The starting design was an antibody Fv directed at a DUF1059 domain-containing protein from Dehalococcoidia. It sat against a target helix and the loop that follows it, with the heavy chain covering the helix and the start of the loop, and the light chain taking the far end.

Target: MASFKCSDIGMKCGFEVKDDNEKELLHLIGHHAEETHGMKTIPADTMEKINKAIKPPVKDMPSVSHTHEKHDHH

Starting design: VH: QVQLQQPGAELVKPGASVKMSCKASGYTFTSHWMTWVKQRPGQGLEWIGDILPKSGVKNYNEKFKSKATLTVDTSSSTAYMQLRSLTSEDSAVYYCARLLFSIFPTEPEDDYWGQGTSVTVSS VL: DIVLTQSPVSLAVSLGQRATISCRASESILSAGGDELYWYQQKPGQAPKLLIYRASNLASGIPARFSGSGSRTDFTLTIHPVEADDVATYYCQQAYDQPTTFGGGTKLEIK

Structure prediction before any mutation:
């Protein structure tokens, strides 16, 4: 499962989320930003921090399997 | 169809308060920001603040933090704005609006505005 | 606060010609989802109406003779061809940072 923590982008917030689907993970992050932080947009530099802070799923096999869809998290 | 219904006019005395309503229909009230905008006669538009009914989170323009209070009643799908300590500077049209501001924009890509409440502060 | 400066304050354009309205932001308003600039039309006695969202996207039901362009700090609303129904005041608004400020408005007239 991919995961995200608000603390990993410097926010003082206990939010943490995990999901196998990167689109759904970003959707959950967006809902949290809107509903808890009052955000209606995400600045480009904040989105860059979010994307860098998303931890990929733990892999069974190193190296071979990665599809780039798992890294397309917009 | 989406509608935002506001009272047409309020005549108030200096120093008083007024609480105006914005009754929403035709959409899921709790899932969309409700925005309040001021327009003085012959002047431009000023953002007062907004509220997300689902969570109760609010944002205020610092200029209006001591003037305006935003609330909602989710059971009646109605947003409220109270203005206090009224002066002639507060005489304006006040709009409520569902603007196309969201991390998750909805279709149709359109905004919805009330017709505005005209507040006149008589001296 | 992000200041939006519209120019011109007013303009008069012949029917069928092009109207060009500028909005300049005091800092970049580019978000993850694009430039957070919105254009509105307001006719006397009416509420504003959205024309363009996120700098260049046509709002639902708006005629294609309205278009938006620009990025980061410099934005343009273009109306071509201008029709009589376009007599109004036009506002830009940024939604990048709070307060979500408006430009001062541009009044369009037919000459």
């Amino acid at each position: 499962m991919a995961s995200f923590k608000c603390s990993d982008i410097g926010m003082k917030c206990g939010f943490e989320v995990k999901d196998d689907n990167e689109k759904e993970l970003l959707h959950l992050i967006g809902h949290h930003a809107e509903e808890t932080h009052g955000m209606k947009t995400i600045p480009a530099d904040t989105m860059e921090k979010i994307n860098k802070a998303i931890k990929p799923p733990v892999k069974d096999m190193p190296s071979v399997s990665h599809t780039h869809e798992k890294h397309d998290h917009h | 169809q989406v509608q935002l219904q506001q009272p047409g006019a309020e005549l108030v005395k200096p120093g008083a308060s007024v609480k105006m309503s914005c009754k929403a229909s035709g959409y899921t009230f709790t899932s969309h920001w409700m925005t309040w905008v001021k327009q003085r006669p012959g002047q431009g538009l000023e953002w007062i603040g907004d509220i997300l009914p689902k969570s109760g989170v609010k944002n205020y323009n610092e200029k209006f933090k001591s003037k305006a209070t935003l609330t909602v009643d989710t059971s009646s799908s109605t947003a409220y704005m109270q203005l206090r300590s009224l002066t002639s500077e507060d005489s304006a049209v006040y709009y409520c609006a569902r603007l196309l501001f969201s991390i998750f924009p909805t279709e149709p890509e359109d905004d919805y505005w009330g017709q505005g409440t005209s507040v006149t502060v008589s001296s | 606060d992000i200041v939006l400066t519209q120019s011109p304050v007013s303009l008069a354009v012949s029917l069928g010609q092009r109207a060009t309205i500028s909005c300049r932001a005091s800092e970049s308003i580019l978000s993850a989802g694009g430039d957070e600039l919105y254009w509105y039309q307001q006719k006397p006695g009416q509420a504003p109406k959205l024309l363009i969202y996120r700098a260049s996207n046509l709002a639902s039901g708006i005629p294609a003779r309205f278009s938006g362009s620009g990025s980061r700090t410099d934005f343009t609303l273009t109306i071509h061809p201008v029709e009589a129904d376009d007599v109004a005041t036009y506002y830009c608004q940024q939604a990048y940072d709070q307060p979500t400020t408006f430009g001062g408005g541009t009044k369009l007239e037919i000459k």

All structures and effects on binding described here were a model's predictions, presumably reasonable guesses but never measured. Binder residues carry H: or L: and are numbered sequentially along each chain; residues without a prefix belong to the target.

On the helix, Glu34 accepted hydrogen bonds from H:Trp33 and H:Ser102, and Glu35 formed a salt bridge with H:Lys54. In the loop, Lys40 paired with H:Asp50 and lay against H:Trp33 and H:Phe101. From CDR-H3, H:Ile103 spanned helix and loop, while H:Phe104 rested on His27, Gly30 and His31. The light chain met Thr41, Ile42, Pro43 and Met47.

The first step, H:S102T in CDR-H3, left predicted binding essentially unchanged. Threonine kept the hydroxyl and its hydrogen bond to Glu34, and the added methyl group brought no new contact. Serine was retained.

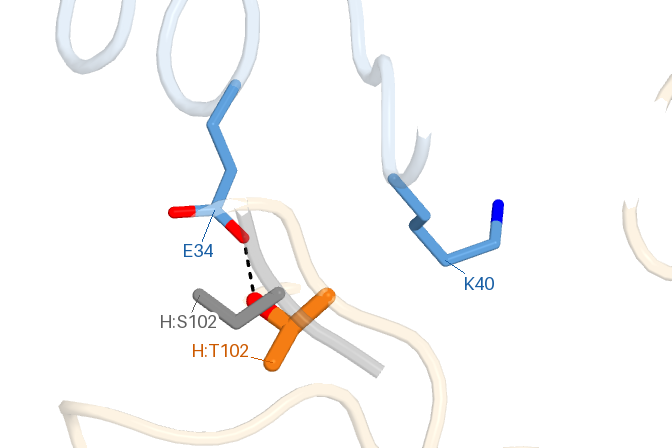
H:S102T near Glu34 and Lys40, with the old side chain in gray, the new one in orange and target residues in blue. In every panel, a dashed line is a polar contact in that particular model; the text follows the consensus of the predictions, so the two can differ.

At the same position, H:S102D was predicted to weaken binding. The model could no longer place the binder reliably. Aspartate probably suited the site poorly because it replaced a hydrogen bond donor with a negative charge beside the acidic Glu34. The starting design remained the best so far.

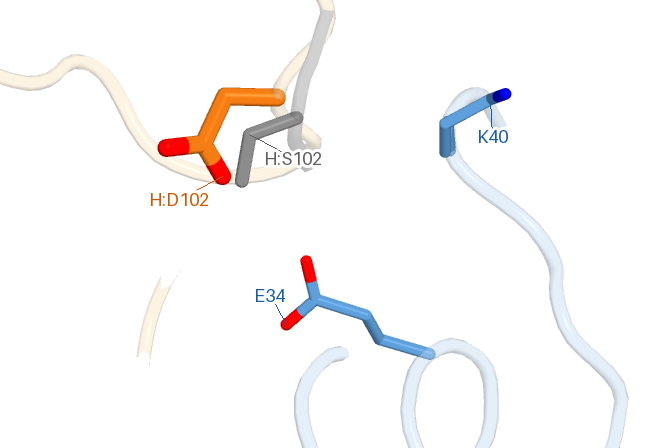
H:S102D with target residues Glu34 and Lys40.

With L:Y96L in CDR-L3, computed binding went up. Leucine lay against Pro43 as tyrosine had, and its backbone now also hydrogen bonded to Thr41. In CDR-L1, L:Leu30 gained packing and a main-chain hydrogen bond with Ala44. The smaller side chain may have let the light chain settle closer to the target loop. This became the best design so far.

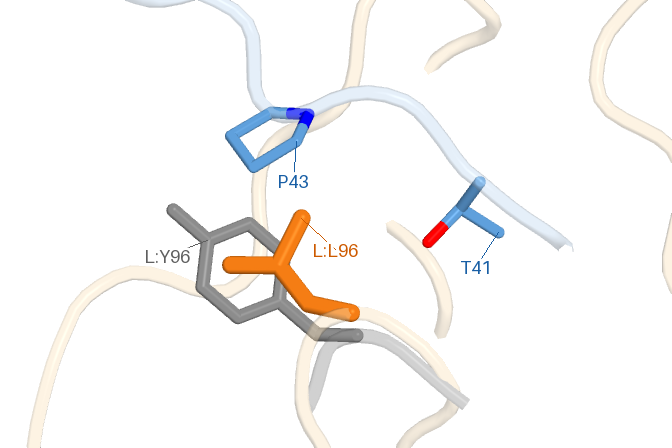
L:Y96L with target residues Thr41 and Pro43.

The next step combined H:N59W, H:F104M and L:Q98Y, and predicted binding was greatly reduced. In the best design so far, H:Asn59 and L:Gln98 both hydrogen bonded to the backbone of Gly38, and H:Phe104 lay on Leu26, His27 and Gly30. The variant had no dependable pose. Two large rings may have crowded the area around Gly38, though the loss of the phenylalanine could also have mattered. None of the edits was kept.

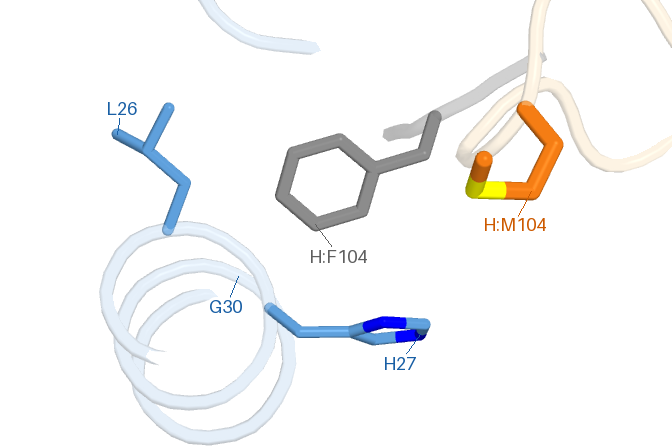
H:F104M with Leu26, His27 and Gly30, the variant being overlaid on the earlier design's pose.

A variant carrying H:K54N, H:S55H and L:Q98E underperformed in silico. Asparagine in CDR-H2 gave up the lysine's salt bridge to Glu35 and found no lasting contact. Histidine hydrogen bonded to Glu35, where serine had held that residue's backbone. L:Glu98 traded the bond to Gly38 for a salt bridge with Lys40, and H:Val57 shifted from Gly38 to Glu35. The new charge pair may not have made up for the lost one and the looser hold on Gly38. The variant was set aside.

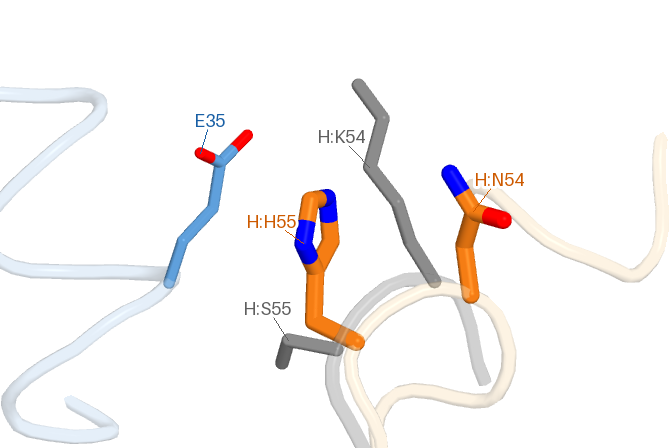
H:S55H and H:K54N beside target residue Glu35.

Computed binding fell sharply with H:D50E, H:S55M and L:L30V, and the placement of the binder became uncertain. Each position had made a hydrogen bond or salt bridge: H:Asp50 with Lys40, H:Ser55 with the Glu35 backbone, and L:Leu30 through its main chain with Ala44. Glutamate kept the charge but may have been too long for the site, and methionine lacked serine's hydroxyl. The effects could not be separated, and all three edits were dropped.

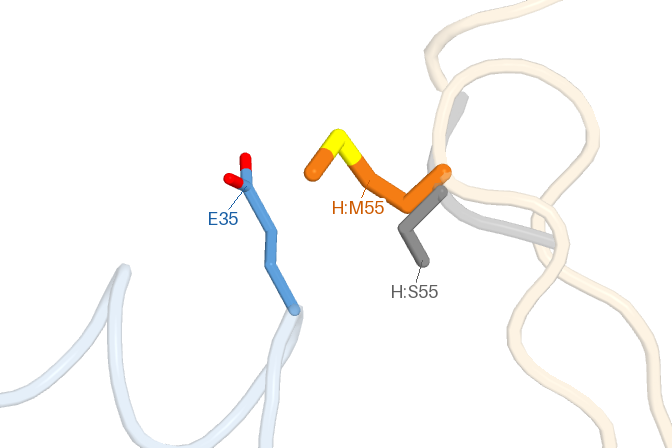
H:S55M near Glu35, with the variant superimposed on the earlier design's pose.

Together, H:K54R, H:D110E and L:D97G were predicted to strengthen binding. Lysine had paired with Glu35 alone, whereas arginine bridged both Glu34 and Glu35, as its broad guanidinium group is well shaped to do. H:Val57 also gained contact with Glu35, while the L:Leu96 backbone bond to Thr41 disappeared. H:110 and L:97 made no persistent target contact before or after. Arginine was therefore the most visible explanation, though its effect was not isolated. All three edits went into the new best design so far.

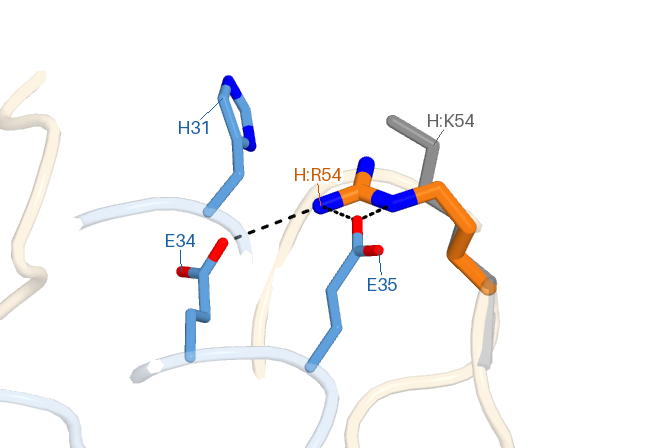
H:K54R with His31, Glu34 and Glu35, the old binder being overlaid on the new pose.

Predicted binding was reduced by L:A32L in CDR-L1. Leucine preserved alanine's main-chain bond to Ile42 and its contact with Met47. Across the interface, however, H:Arg54 lost Glu34 and H:Val57 lost Glu35. The extra bulk may have nudged the target enough to loosen the heavy chain's grip, so alanine stayed.

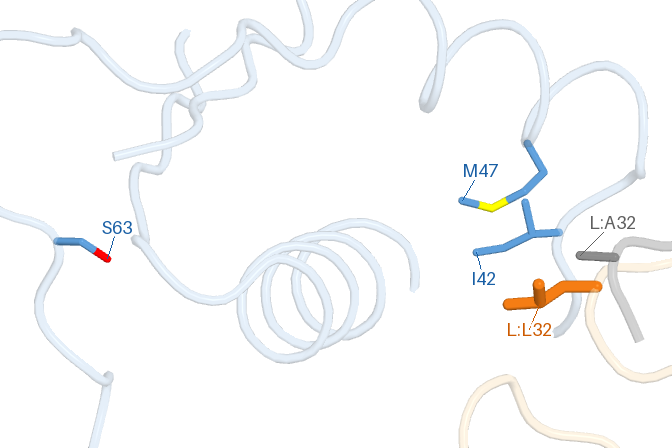
L:A32L with target residues Ile42, Met47 and Ser63.

The set H:L52V, H:F104L and L:T100Y underperformed by a wide margin in silico. Beforehand, H:Leu52 had covered Glu34 and Glu35, H:Phe104 had lain along His27, Gly30, His31 and Glu34, and L:Thr100 had only grazed Lys40. No trustworthy pose emerged for the variant. Shrinking two side chains on the helix could have removed needed packing, and tyrosine could have crowded Lys40. These edits were discarded.

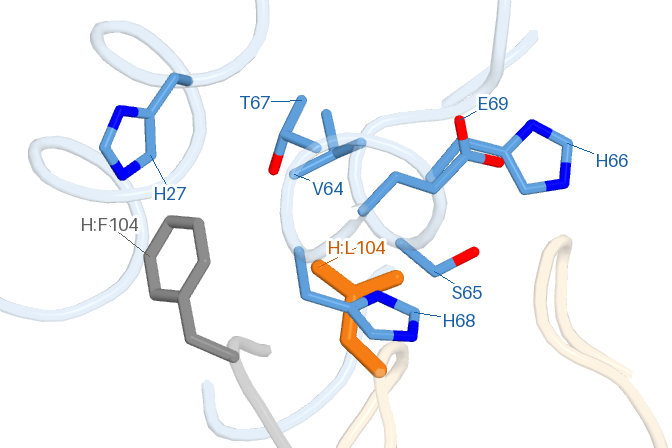
H:F104L with His27 and the stretch from Val64 to Glu69, the variant being placed on the earlier design's pose.

Computed binding went down with H:W33F, L:I29V and L:T100L. In CDR-H1, phenylalanine lost tryptophan's hydrogen bond and packing with Glu34, kept Gly38 and Lys40, and added Met39. L:Leu100 packed against Lys40, while L:29 stayed away from the target. H:Ser102 regained a bond to Glu34 that had lapsed, but L:Gln98 lost its bond to Gly38. The contacts showed a mixed exchange without singling out a cause, and the best design so far stood.

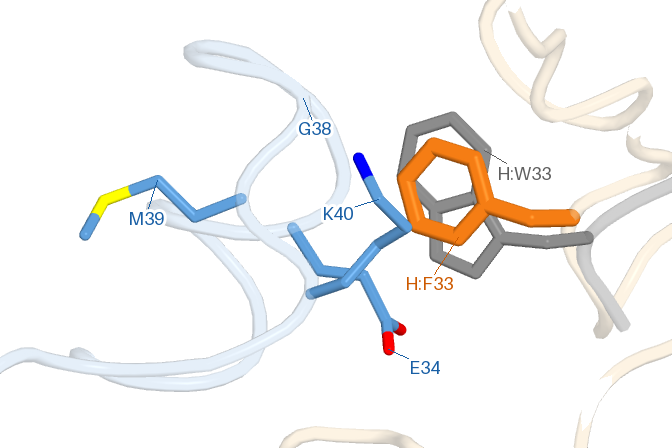
H:W33F among target residues Glu34, Gly38, Met39 and Lys40.

The combination of H:D50S, L:L30P and L:S31R was predicted to weaken binding severely, leaving the pose unresolved. Serine removed the charge that had paired with Lys40. Proline, having no backbone NH, may have disrupted the main-chain pairing of L:30 with Ala44. Arginine introduced a long side chain where L:Ser31 had just brushed Thr41 through Ala44. Any of these could have contributed, and none was carried forward.

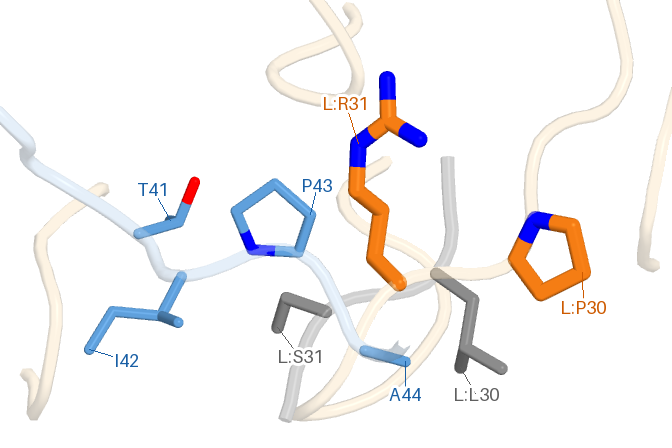
L:S31R and L:L30P with Thr41, Ile42, Pro43 and Ala44, the variant being overlaid on the earlier design's pose.

After L:G33N, predicted binding was about the same. Neither glycine nor asparagine at this CDR-L1 position held a steady contact with the target, which probably explained the indifference. Glycine remained.

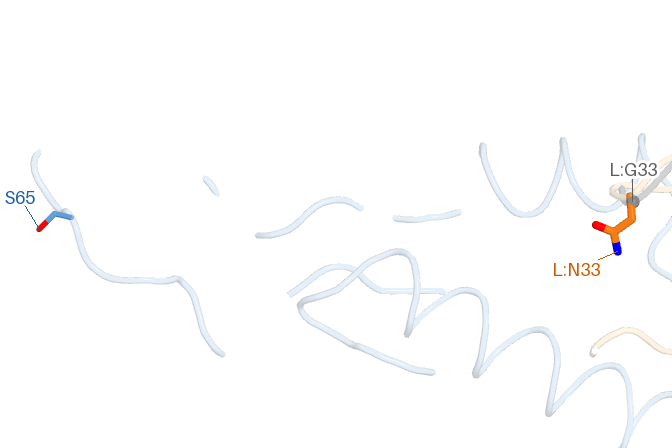
L:G33N with target residue Ser65.

A variant with H:W33F, L:Q98T and L:P99T outperformed the best design so far in silico. Phenylalanine again gave up the hydrogen bond to Glu34, but this time packed on it as well as on Gly38, Met39 and Lys40. L:Thr98 exchanged glutamine's bond to Gly38 for packing on Met39 and a bond from its own backbone to Lys40. L:Thr99 lightly touched Lys40, where proline had made no regular contact. The L:Gly97 backbone now bonded to Lys40 and Thr41, although H:Ile103 lost packing on Ala33 and Lys40.

Since H:W33F had also appeared in a losing variant, its own worth remained unclear. A plausible reading was that replacing glutamine and the rigid proline let the CDR-L3 backbone line up with the target loop. All three edits were adopted.

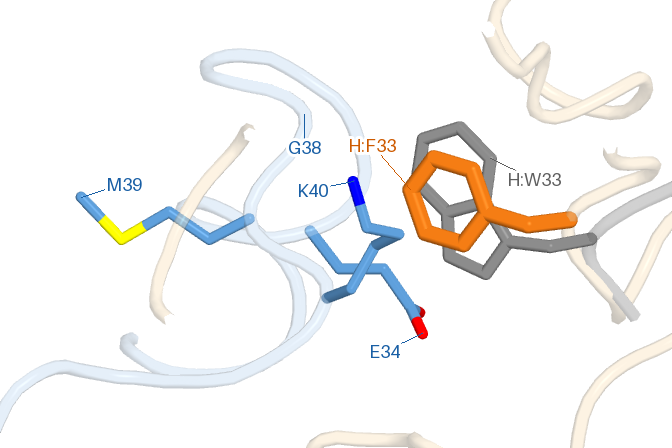
H:W33F with Glu34, Gly38, Met39 and Lys40 of the target.

H:S31D in CDR-H1 made no appreciable difference to computed binding. Both serine and aspartate lay clear of the target, so the added charge had no partner there. The edit was not taken up.

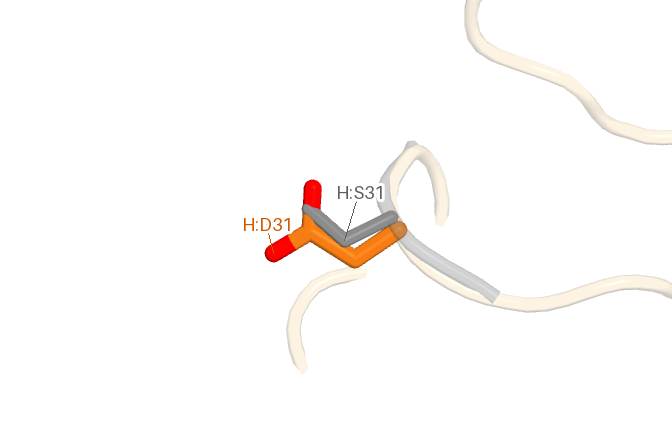
H:S31D, with no target residue near enough to be drawn.

With H:K58T in CDR-H2, predicted binding held level. Neither side chain engaged the target consistently. H:Arg54 lost its salt bridge to Glu34 at no evident cost, a caution against resting too much on that one contact. Lysine was kept.

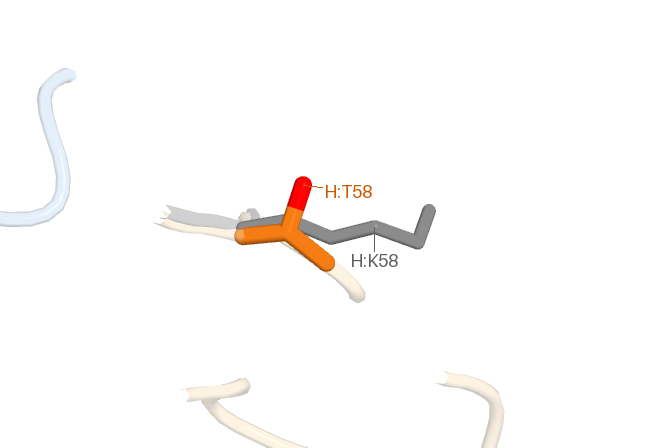
H:K58T, with no target residue within drawing range.

The best design overall carried H:W33F, H:K54R, H:D110E, L:Y96L, L:D97G, L:Q98T and L:P99T. It far outperformed the starting design in silico, and the model was moderately confident of its interface.

Final design: VH: QVQLQQPGAELVKPGASVKMSCKASGYTFTSHFMTWVKQRPGQGLEWIGDILPRSGVKNYNEKFKSKATLTVDTSSSTAYMQLRSLTSEDSAVYYCARLLFSIFPTEPEEDYWGQGTSVTVSS VL: DIVLTQSPVSLAVSLGQRATISCRASESILSAGGDELYWYQQKPGQAPKLLIYRASNLASGIPARFSGSGSRTDFTLTIHPVEADDVATYYCQQALGTTTTFGGGTKLEIK

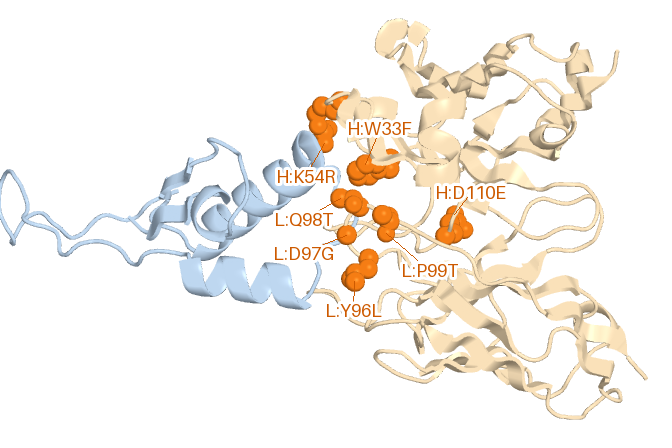
The whole final complex, with the target in pale blue, the binder in pale orange and side chains that differ from the start as orange spheres.

For this target, the predictions favored a binder that met the helix with charge and nonpolar cover, and the loop largely with backbone. Glu34 and Glu35 were best served by a positive residue at H:54, arginine in the best design, alongside H:Leu52 and H:Ser55. Lys40 sat with a short acid at H:50 and aromatic rings at H:33 and H:101. H:Asn59 held the Gly38 backbone, while H:Ile103 and H:Phe104 covered the helix around Gly30. Along Lys40 to Ala44, the favored arrangement used main-chain hydrogen bonds from H:Ile103, L:Leu30, L:Ala32, L:Ala95, L:Gly97 and L:Thr98, with leucine rather than tyrosine at L:96 against Pro43.

The predictions argued against an acid at H:102 near Glu34 and against added bulk at L:32. Every variant that replaced H:Asp50, H:Phe104 or L:Leu30 also fared far worse, although always in company with other edits. Single edits at positions clear of the target offered no predicted gain.